Student: What is the target, and where does the binder sit?

Tutor: The target is an HTH gntR-type domain-containing protein from Nocardiaceae. A nanobody is modelled against a mostly helical site that mixes nonpolar and charged residues. Every verdict on binding here traces back to a prediction, and the structures too are computed rather than measured.

Student: Here is the target sequence: MPRKGRNSLSEKVYRSLLRDLSAGAMSPSERLAEERLADIYGVSRTPVREALARLLADGLLERHADGLYPYRPRLDQLADLFELRMILEGRGIQRVIAGNATHDQLAVRRELDLWRARSERTPDPGPDLVVADEQFHATLLAAAGNASLVEALATVQARVRPVRALDVPAADRIAAMTTEHIRIAEHLLAGDLDTALVGLLAHITSSRDHVLARARQALALTRLGQAVRD

And the starting nanobody, numbered sequentially rather than by an antibody scheme: QVQLQESGGGLVQPGGSLRLSCTASESLSSNSVFGWYRQISGKERELVARIFTGNGATDYSDSVKGRFTITRDNTKNTVYLQMNSLKRGDTAVYYCNAIEANLLHITDIWGQGTQVTVSS

Computed backbone of the complex, before any changes:
Amino acid sequence: MPRKGRNSLSEKVYRSLLRDLSAGAMSPSERLAEERLADIYGVSRTPVREALARLLADGLLERHADGLYPYRPRLDQLADLFELRMILEGRGIQRVIAGNATHDQLAVRRELDLWRARSERTPDPGPDLVVADEQFHATLLAAAGNASLVEALATVQARVRPVRALDVPAADRIAAMTTEHIRIAEHLLAGDLDTALVGLLAHITSSRDHVLARARQALALTRLGQAVRD
Amino acid sequence: QVQLQESGGGLVQPGGSLRLSCTASESLSSNSVFGWYRQISGKERELVARIFTGNGATDYSDSVKGRFTITRDNTKNTVYLQMNSLKRGDTAVYYCNAIEANLLHITDIWGQGTQVTVSS
Repeated sequence: MPRKGRNSLSEKVYRSLLRDLSAGAMSPSERLAEERLADIYGVSRTPVREALARLLADGLLERHADGLYPYRPRLDQLADLFELRMILEGRGIQRVIAGNATHDQLAVRRELDLWRARSERTPDPGPDLVVADEQFHATLLAAAGNASLVEALATVQARVRPVRALDVPAADRIAAMTTEHIRIAEHLLAGDLDTALVGLLAHITSSRDHVLARARQALALTRLGQAVRD
Repeated sequence: QVQLQESGGGLVQPGGSLRLSCTASESLSSNSVFGWYRQISGKERELVARIFTGNGATDYSDSVKGRFTITRDNTKNTVYLQMNSLKRGDTAVYYCNAIEANLLHITDIWGQGTQVTVSS
């Protein structure tokens, strides 16, 4: 087996680039060249190549014909993805309300237990929290059956994830999200499905507004960075 | 086309009370939730309290729990926020929100906001 874990130099380059992307320090018009970045960071091209490959896989870079560029959020596409998310996730609960399915109670209970544990100590922002949030929503949908709905949700989640990777939500925002997850699961398990449905959709609406605000902020920081350099 | 009208904001001393009202122009279905949000200067808008029309369940933010109470009068399409033991940190613009879910549509309605100022 190759060495487990990541090259510490590659990890340092990755985190530095992520910080710069999050701060809008990189123009979406600026090509990210391995050689130039290696010179800037004082490293060989190998850790730069590895960091860029990881950022590309995370969706934080875009491949164009002549190279890699920073991801640029598209606000209309993000809003449309949240509309699709509401349709997909809401349909899961509606299937059970209509009598066409039953919820996997154990799966929902397991998610409830995880989020109750998180409520005892507010989680730090970062990739692990994003994965945990995605898992909550996917598990609730999967609990209502129809694997095709879950596959469609996974596609939406992947397309939103780059903006979430740029986000550093405040502790009170994370605490609110945690409480909302707990309440949705509790209503669902109690059989208060109409309440669970509207609670879920309100939660997704709140998430949409937050993600759009962060995408606008990211775009505004990029414009400010360009104006200062010019 | 549902509209929300807030009232009841104003100036109050620390320890005082206010009651906010939010009236919807039309009755909303049992698949709806009314919420009070606030925007403290320099911060993002945050949930204060909400009430589900279907089962009457309520949620409160930790910062207001035990001090604020949300209630609904079904006959008047009105939701109230009773705010007791007010603190300077409660100073904010308070917004009423209603979300109604039906089949393929989400209706998300905001009021214009009402200022609450807690000052001696």

How does the candidate F52Y+A101P fare?

Tutor: It ranks far lower than the start. The binder's Phe52, in CDR2, originally rests on target Thr195, Val198 and Gly199, while Ala101 in CDR3 grazes target Val198 and Leu201. The candidate has no reliable pose, so its contacts are unknown. The added hydroxyl may fit poorly, or proline may distort the loop. Neither substitution is kept.

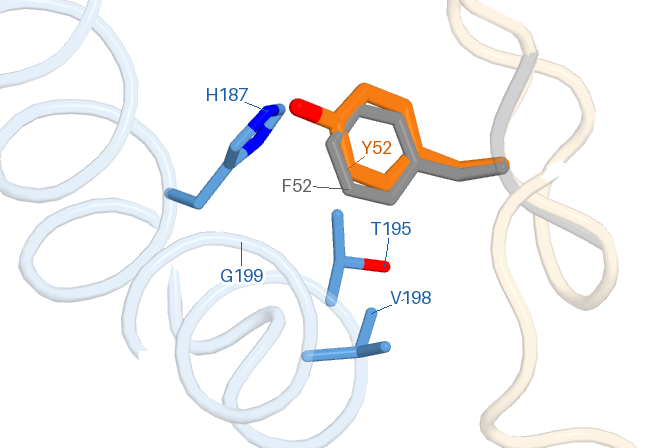
F52Y overlaid on the earlier pose, with the old side chain gray, the new one orange, and target His187, Thr195, Val198 and Gly199 blue. These views use one predicted model apiece and draw its polar contacts as dashes; the text goes by what most predictions agree on, which may be fewer bonds.

Student: What about F52D+A101W, at the same positions?

Tutor: The modelled interface deteriorates sharply, and the nanobody cannot be placed with confidence. Aspartate would put a charge where the ring covers target Val198, and burying charge is costly. Tryptophan may also be too large for alanine's place. Either could be responsible.

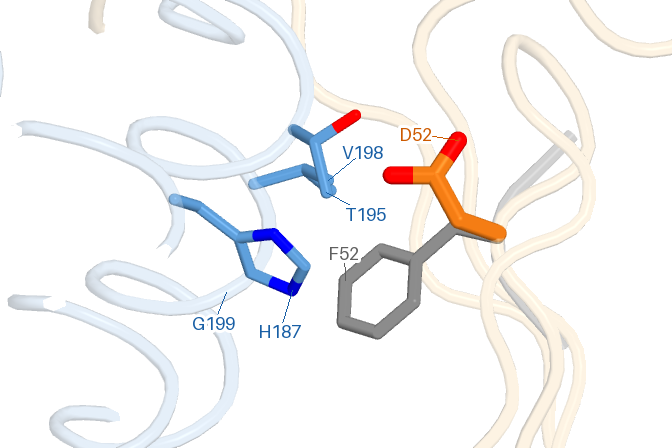
F52D on the earlier pose, beside target His187, Thr195, Val198 and Gly199.

Student: And R50G+L103Y?

Tutor: This is expected to be a much weaker binder. In the start, CDR2's Arg50 only brushes target Glu180, Arg183, Gly199 and Ala202, and CDR3's Leu103 makes a backbone hydrogen bond to target Gln94. No dependable pose emerges afterward. Tyrosine could in principle keep a backbone bond, so the contacts don't explain the loss.

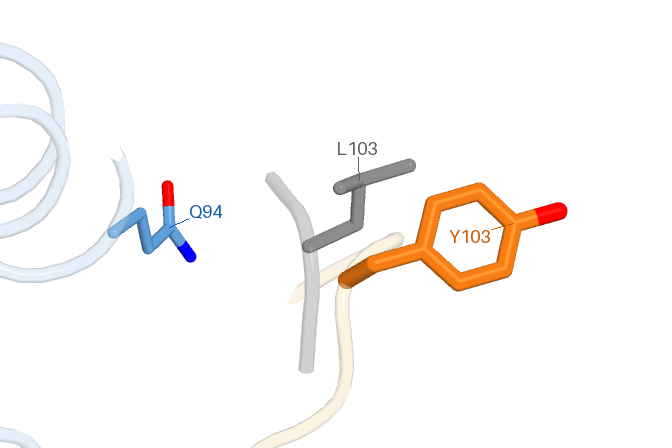
L103Y superimposed on the earlier pose, near target Gln94.

Student: What happens in CDR1 with N31F+S32D?

Tutor: It ranks far lower, so the start remains the best design so far. The binder's Asn31 lies against target Asp194, and its Ser32 skims target Val198. The candidate's placement is uncertain. A new aspartate might be repelled by the target's Asp194, or phenylalanine might crowd that edge.

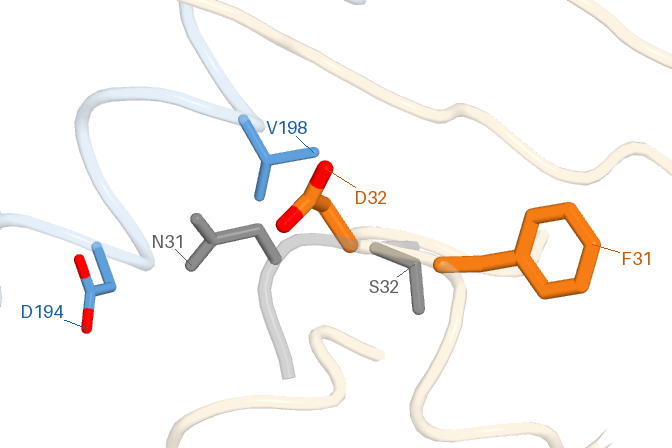
N31F+S32D on the earlier pose, with target Asp194 and Val198.

Student: How about H105L+I106V in CDR3?

Tutor: The modelled interface improves greatly, making this the best design so far. Binder position 105 has no consistent target contact as histidine or leucine. At 106, isoleucine touches target Met86 and Leu201, whereas the smaller valine keeps only Leu201.

Elsewhere, the binder's Leu104 gains packing against target Ile87, its Phe52 reaches target Arg183, and its Asn55 forms a hydrogen bond to target His187. The binder's Asp59 stops packing against Arg183 but keeps their salt bridge. These scattered changes suggest that the nanobody settles differently, though neither substitution can be credited alone. Both carry forward.

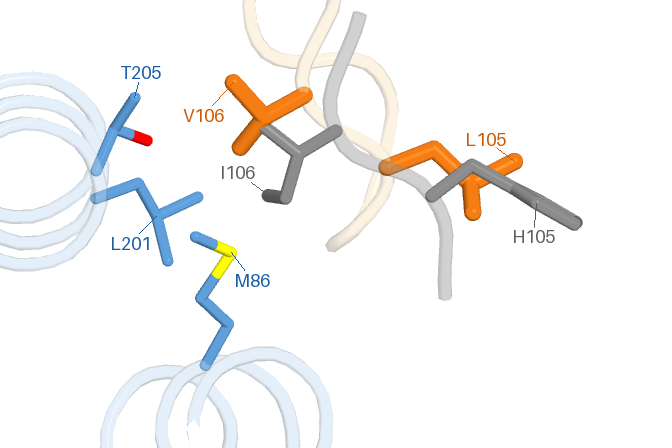
H105L+I106V, with target Met86, Leu201 and Thr205.

Student: From there, what does D59Y+I99Y do?

Tutor: It ranks far lower than the best design so far. CDR2's Asp59 touches target Thr179 and pairs with target Arg183, while CDR3's Ile99 sits on target Ala202 and Thr205. The new contacts cannot be assigned. Tyrosine at 59 gives up the salt bridge, and at 99 it may be too bulky to lie against the helix.

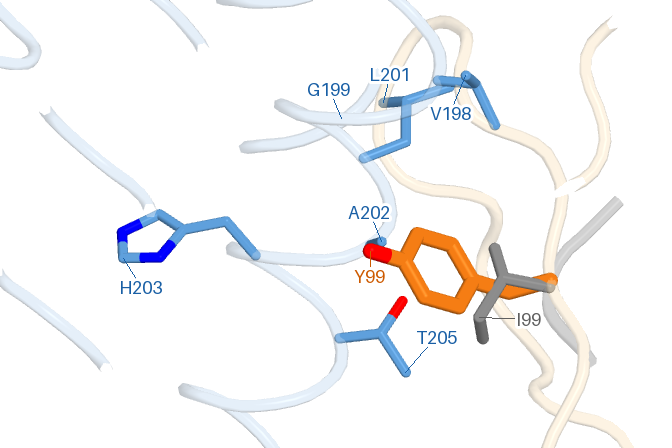
I99Y on the earlier pose, with target residues including Leu201, Ala202 and Thr205.

Student: What comes of G54K+A101V?

Tutor: It is expected to be a stronger binder, and both substitutions join the best design so far. CDR2's Gly54 has no lasting contact, but lysine there reaches target Asp194, packing against it and forming a salt bridge. The binder's Ala101 rests on target Val198, and valine extends that contact to Leu201. Charge pairing and fuller nonpolar packing are both plausible reasons, and they cannot be separated here.

The binder also gains packing from Asn55, Asp59 and Leu104 onto target Thr195, Arg183 and Arg91, respectively. Its Phe52 lets go of target Arg183 and His187, and its Asn55 loses the hydrogen bond to His187.

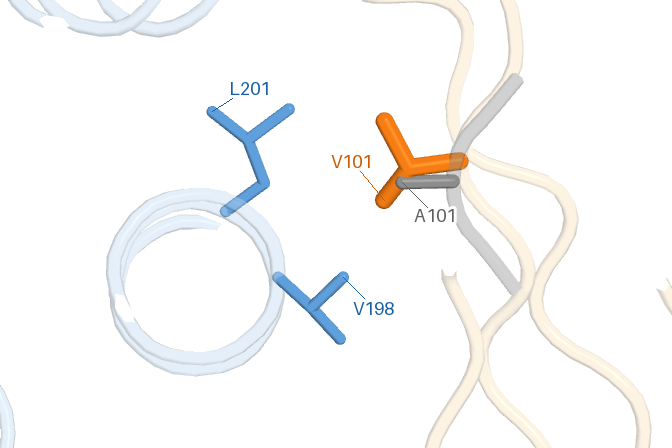
A101V beside target Val198 and Leu201.

Student: And if R50Q+L103P is added?

Tutor: The modelled interface deteriorates badly, leaving no trustworthy pose. Beforehand, the binder's Arg50 and Leu103 make only glancing contact with target Arg183 and Gln94, respectively, which explains little. Proline restricts the backbone and might reshape CDR3, or the arginine might support the binder's own structure.

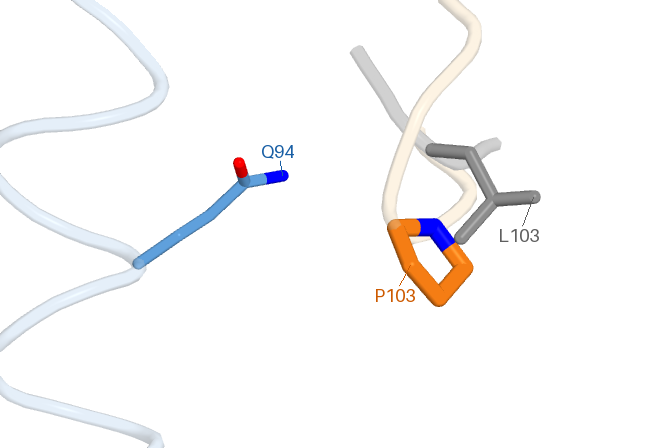
L103P next to target Gln94.

Student: Where does S32I+F52L rank?

Tutor: Far lower. The binder's Ser32 lightly touches target Val198, and its Phe52 covers target Thr195, Val198 and Gly199. The candidate's contacts are unresolved. Leucine stays nonpolar but lacks the flat ring that may suit the shallow surface at a glycine. Isoleucine at 32 could also crowd the site.

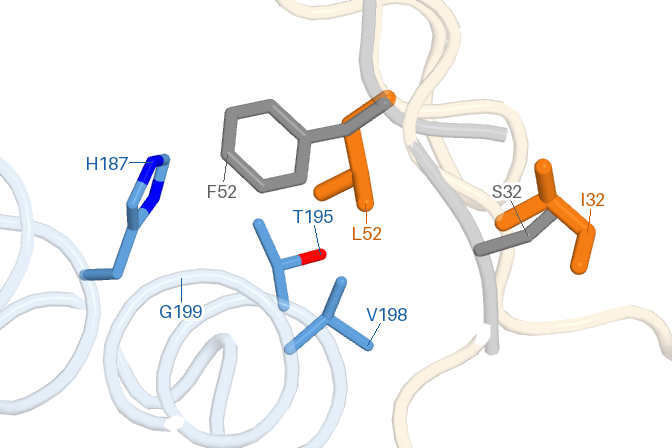
S32I+F52L on the earlier pose, with target His187, Thr195, Val198 and Gly199.

Student: What is the prediction for D59W+L104H?

Tutor: A much weaker binder is expected. The binder's Leu104 nestles among target Ile87, Gly90, Arg91, Gln94 and Leu197, and its Asp59 packs and pairs with target Arg183. No convincing pose remains. The more polar histidine may suit leucine's niche poorly, while tryptophan cannot supply aspartate's charge.

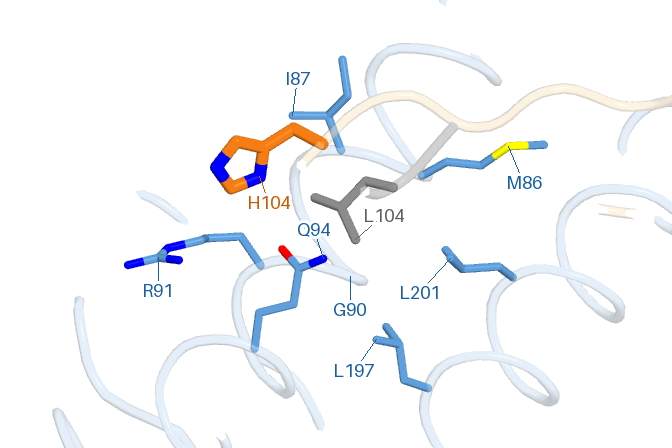
L104H among target Ile87, Gly90, Arg91, Gln94 and Leu197.

Student: How does F52I+L104I compare?

Tutor: It ranks far lower, with no clear placement. The substitutions alter the ring lying over target Val198 and Gly199 and the leucine tucked beside target Ile87 and Leu197. Both positions stay hydrophobic, so shape probably matters at one or both. Isoleucine branches nearer the backbone than either residue it replaces.

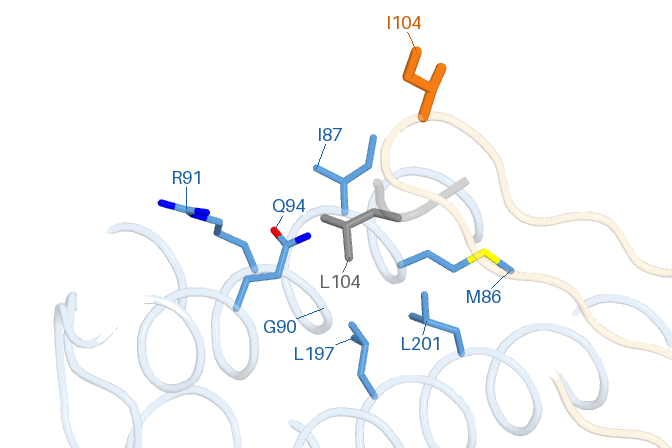
L104I on the earlier pose, amid target Ile87, Gly90, Arg91, Gln94 and Leu197.

Student: What about D59S+V106P?

Tutor: The modelled interface deteriorates severely. In the best design so far, Val106 contacts both Met86 and Leu201 of the target, and the binder's Asp59 pairs with target Arg183. The new arrangement is uncertain, but serine cannot form that salt bridge, and proline may bend CDR3 away from its nonpolar partners.

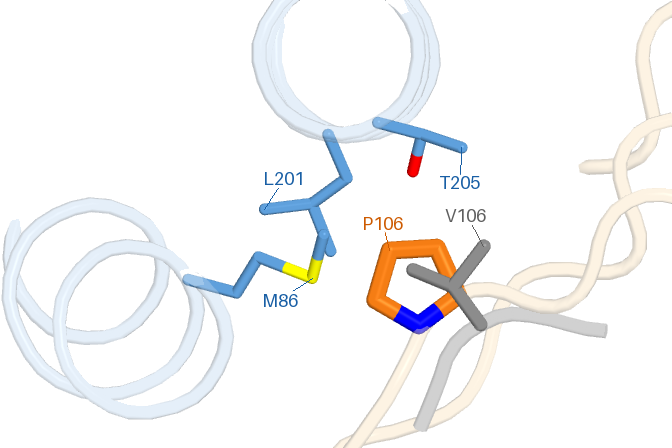
V106P on the earlier pose, near target Met86, Leu201 and Thr205.

Student: And D59R+I99L?

Tutor: This candidate is expected to bind far more weakly, and it has no reliable pose. Arginine would face target Arg183 with the same charge, likely turning attraction into repulsion. Leucine may also fit target Ala202 and Thr205 less well than isoleucine, so the charge reversal cannot take all the blame.

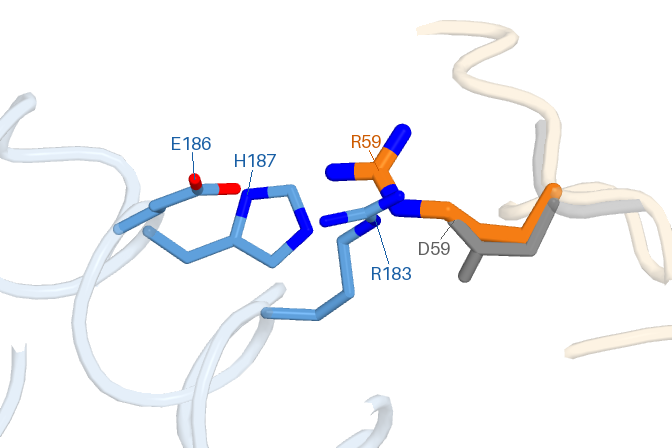
D59R on the earlier pose, with target Arg183, Glu186 and His187.

Student: What does D59N+D108G give?

Tutor: A far lower rank, with the contacts left undetermined. Asparagine is about aspartate's size but offers no charge to target Arg183. CDR3's Asp108 leans on target Thr205 near the like-charged Asp209, so glycine would remove a possible repulsion but also lose packing and loosen the backbone. Losing the charge at binder position 59 fits every substitution there, although each comes with a second change.

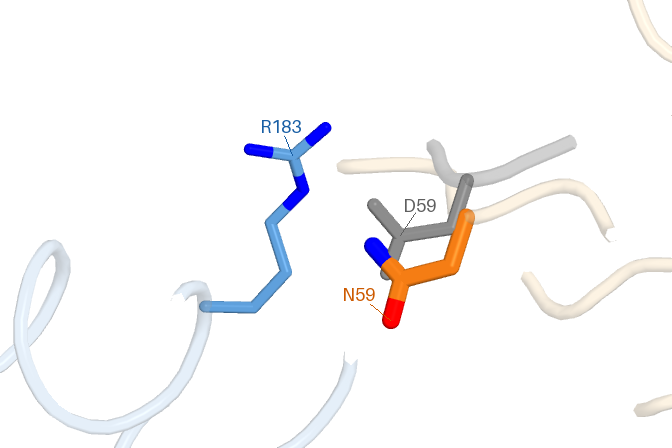
D59N beside target Arg183.

Student: How does N55R+I99G turn out?

Tutor: The modelled interface deteriorates greatly. CDR2's Asn55 touches and hydrogen bonds to target Thr195, and the binder's Ile99 covers target Ala202 and Thr205. The candidate cannot be positioned reliably. Arginine may be too long to reproduce that bond, and glycine leaves no side chain for packing.

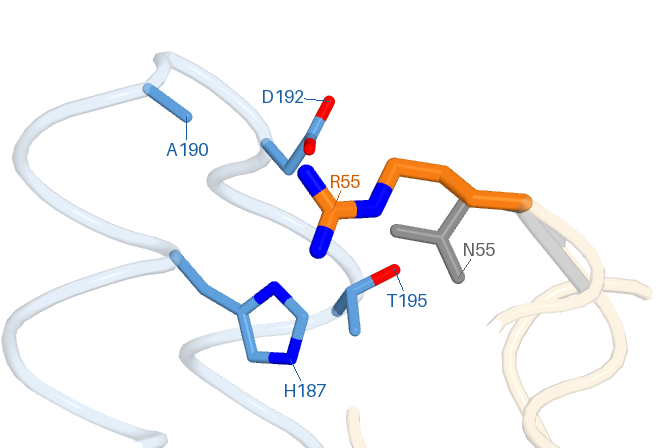
N55R on the earlier pose, near target His187, Ala190, Asp192 and Thr195.

Student: Which design is best overall?

Tutor: The one carrying G54K+A101V+H105L+I106V. It ranks far higher than the start, and its interface is confidently predicted. Its sequence is: QVQLQESGGGLVQPGGSLRLSCTASESLSSNSVFGWYRQISGKERELVARIFTKNGATDYSDSVKGRFTITRDNTKNTVYLQMNSLKRGDTAVYYCNAIEVNLLLVTDIWGQGTQVTVSS

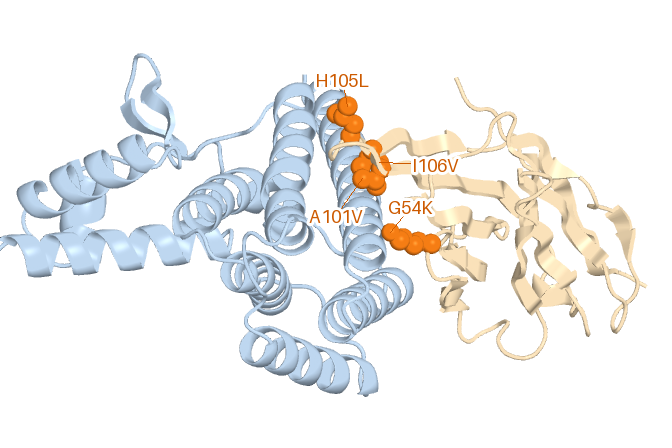
The whole final complex, with the target pale blue, the binder pale orange and the side chains that differ from the start as orange spheres.

Student: So what does this target want from a binder?

Tutor: The predictions favor closely fitting nonpolar side chains along the helix bearing target Val198, Leu201 and Ala202. The binder supplies Phe52's flat ring and the compact Val33, Ile99, Val101 and Val106, while its Leu104 fills the niche by target Ile87 and Leu197. Around these, they favor matched polar partners: binder Asp59 for target Arg183, binder Lys54 for target Asp194, and binder Asn55 for target Thr195.

They disfavor candidates that replace the binder's Phe52, Ile99 or Leu104, even with similar residues, remove its charge at 59, or put proline into CDR3. Lightly contacting binder positions such as 32, 50 and 103 are not necessarily free to change, either. Since all substitutions come in pairs, each preference at a single position remains an inference.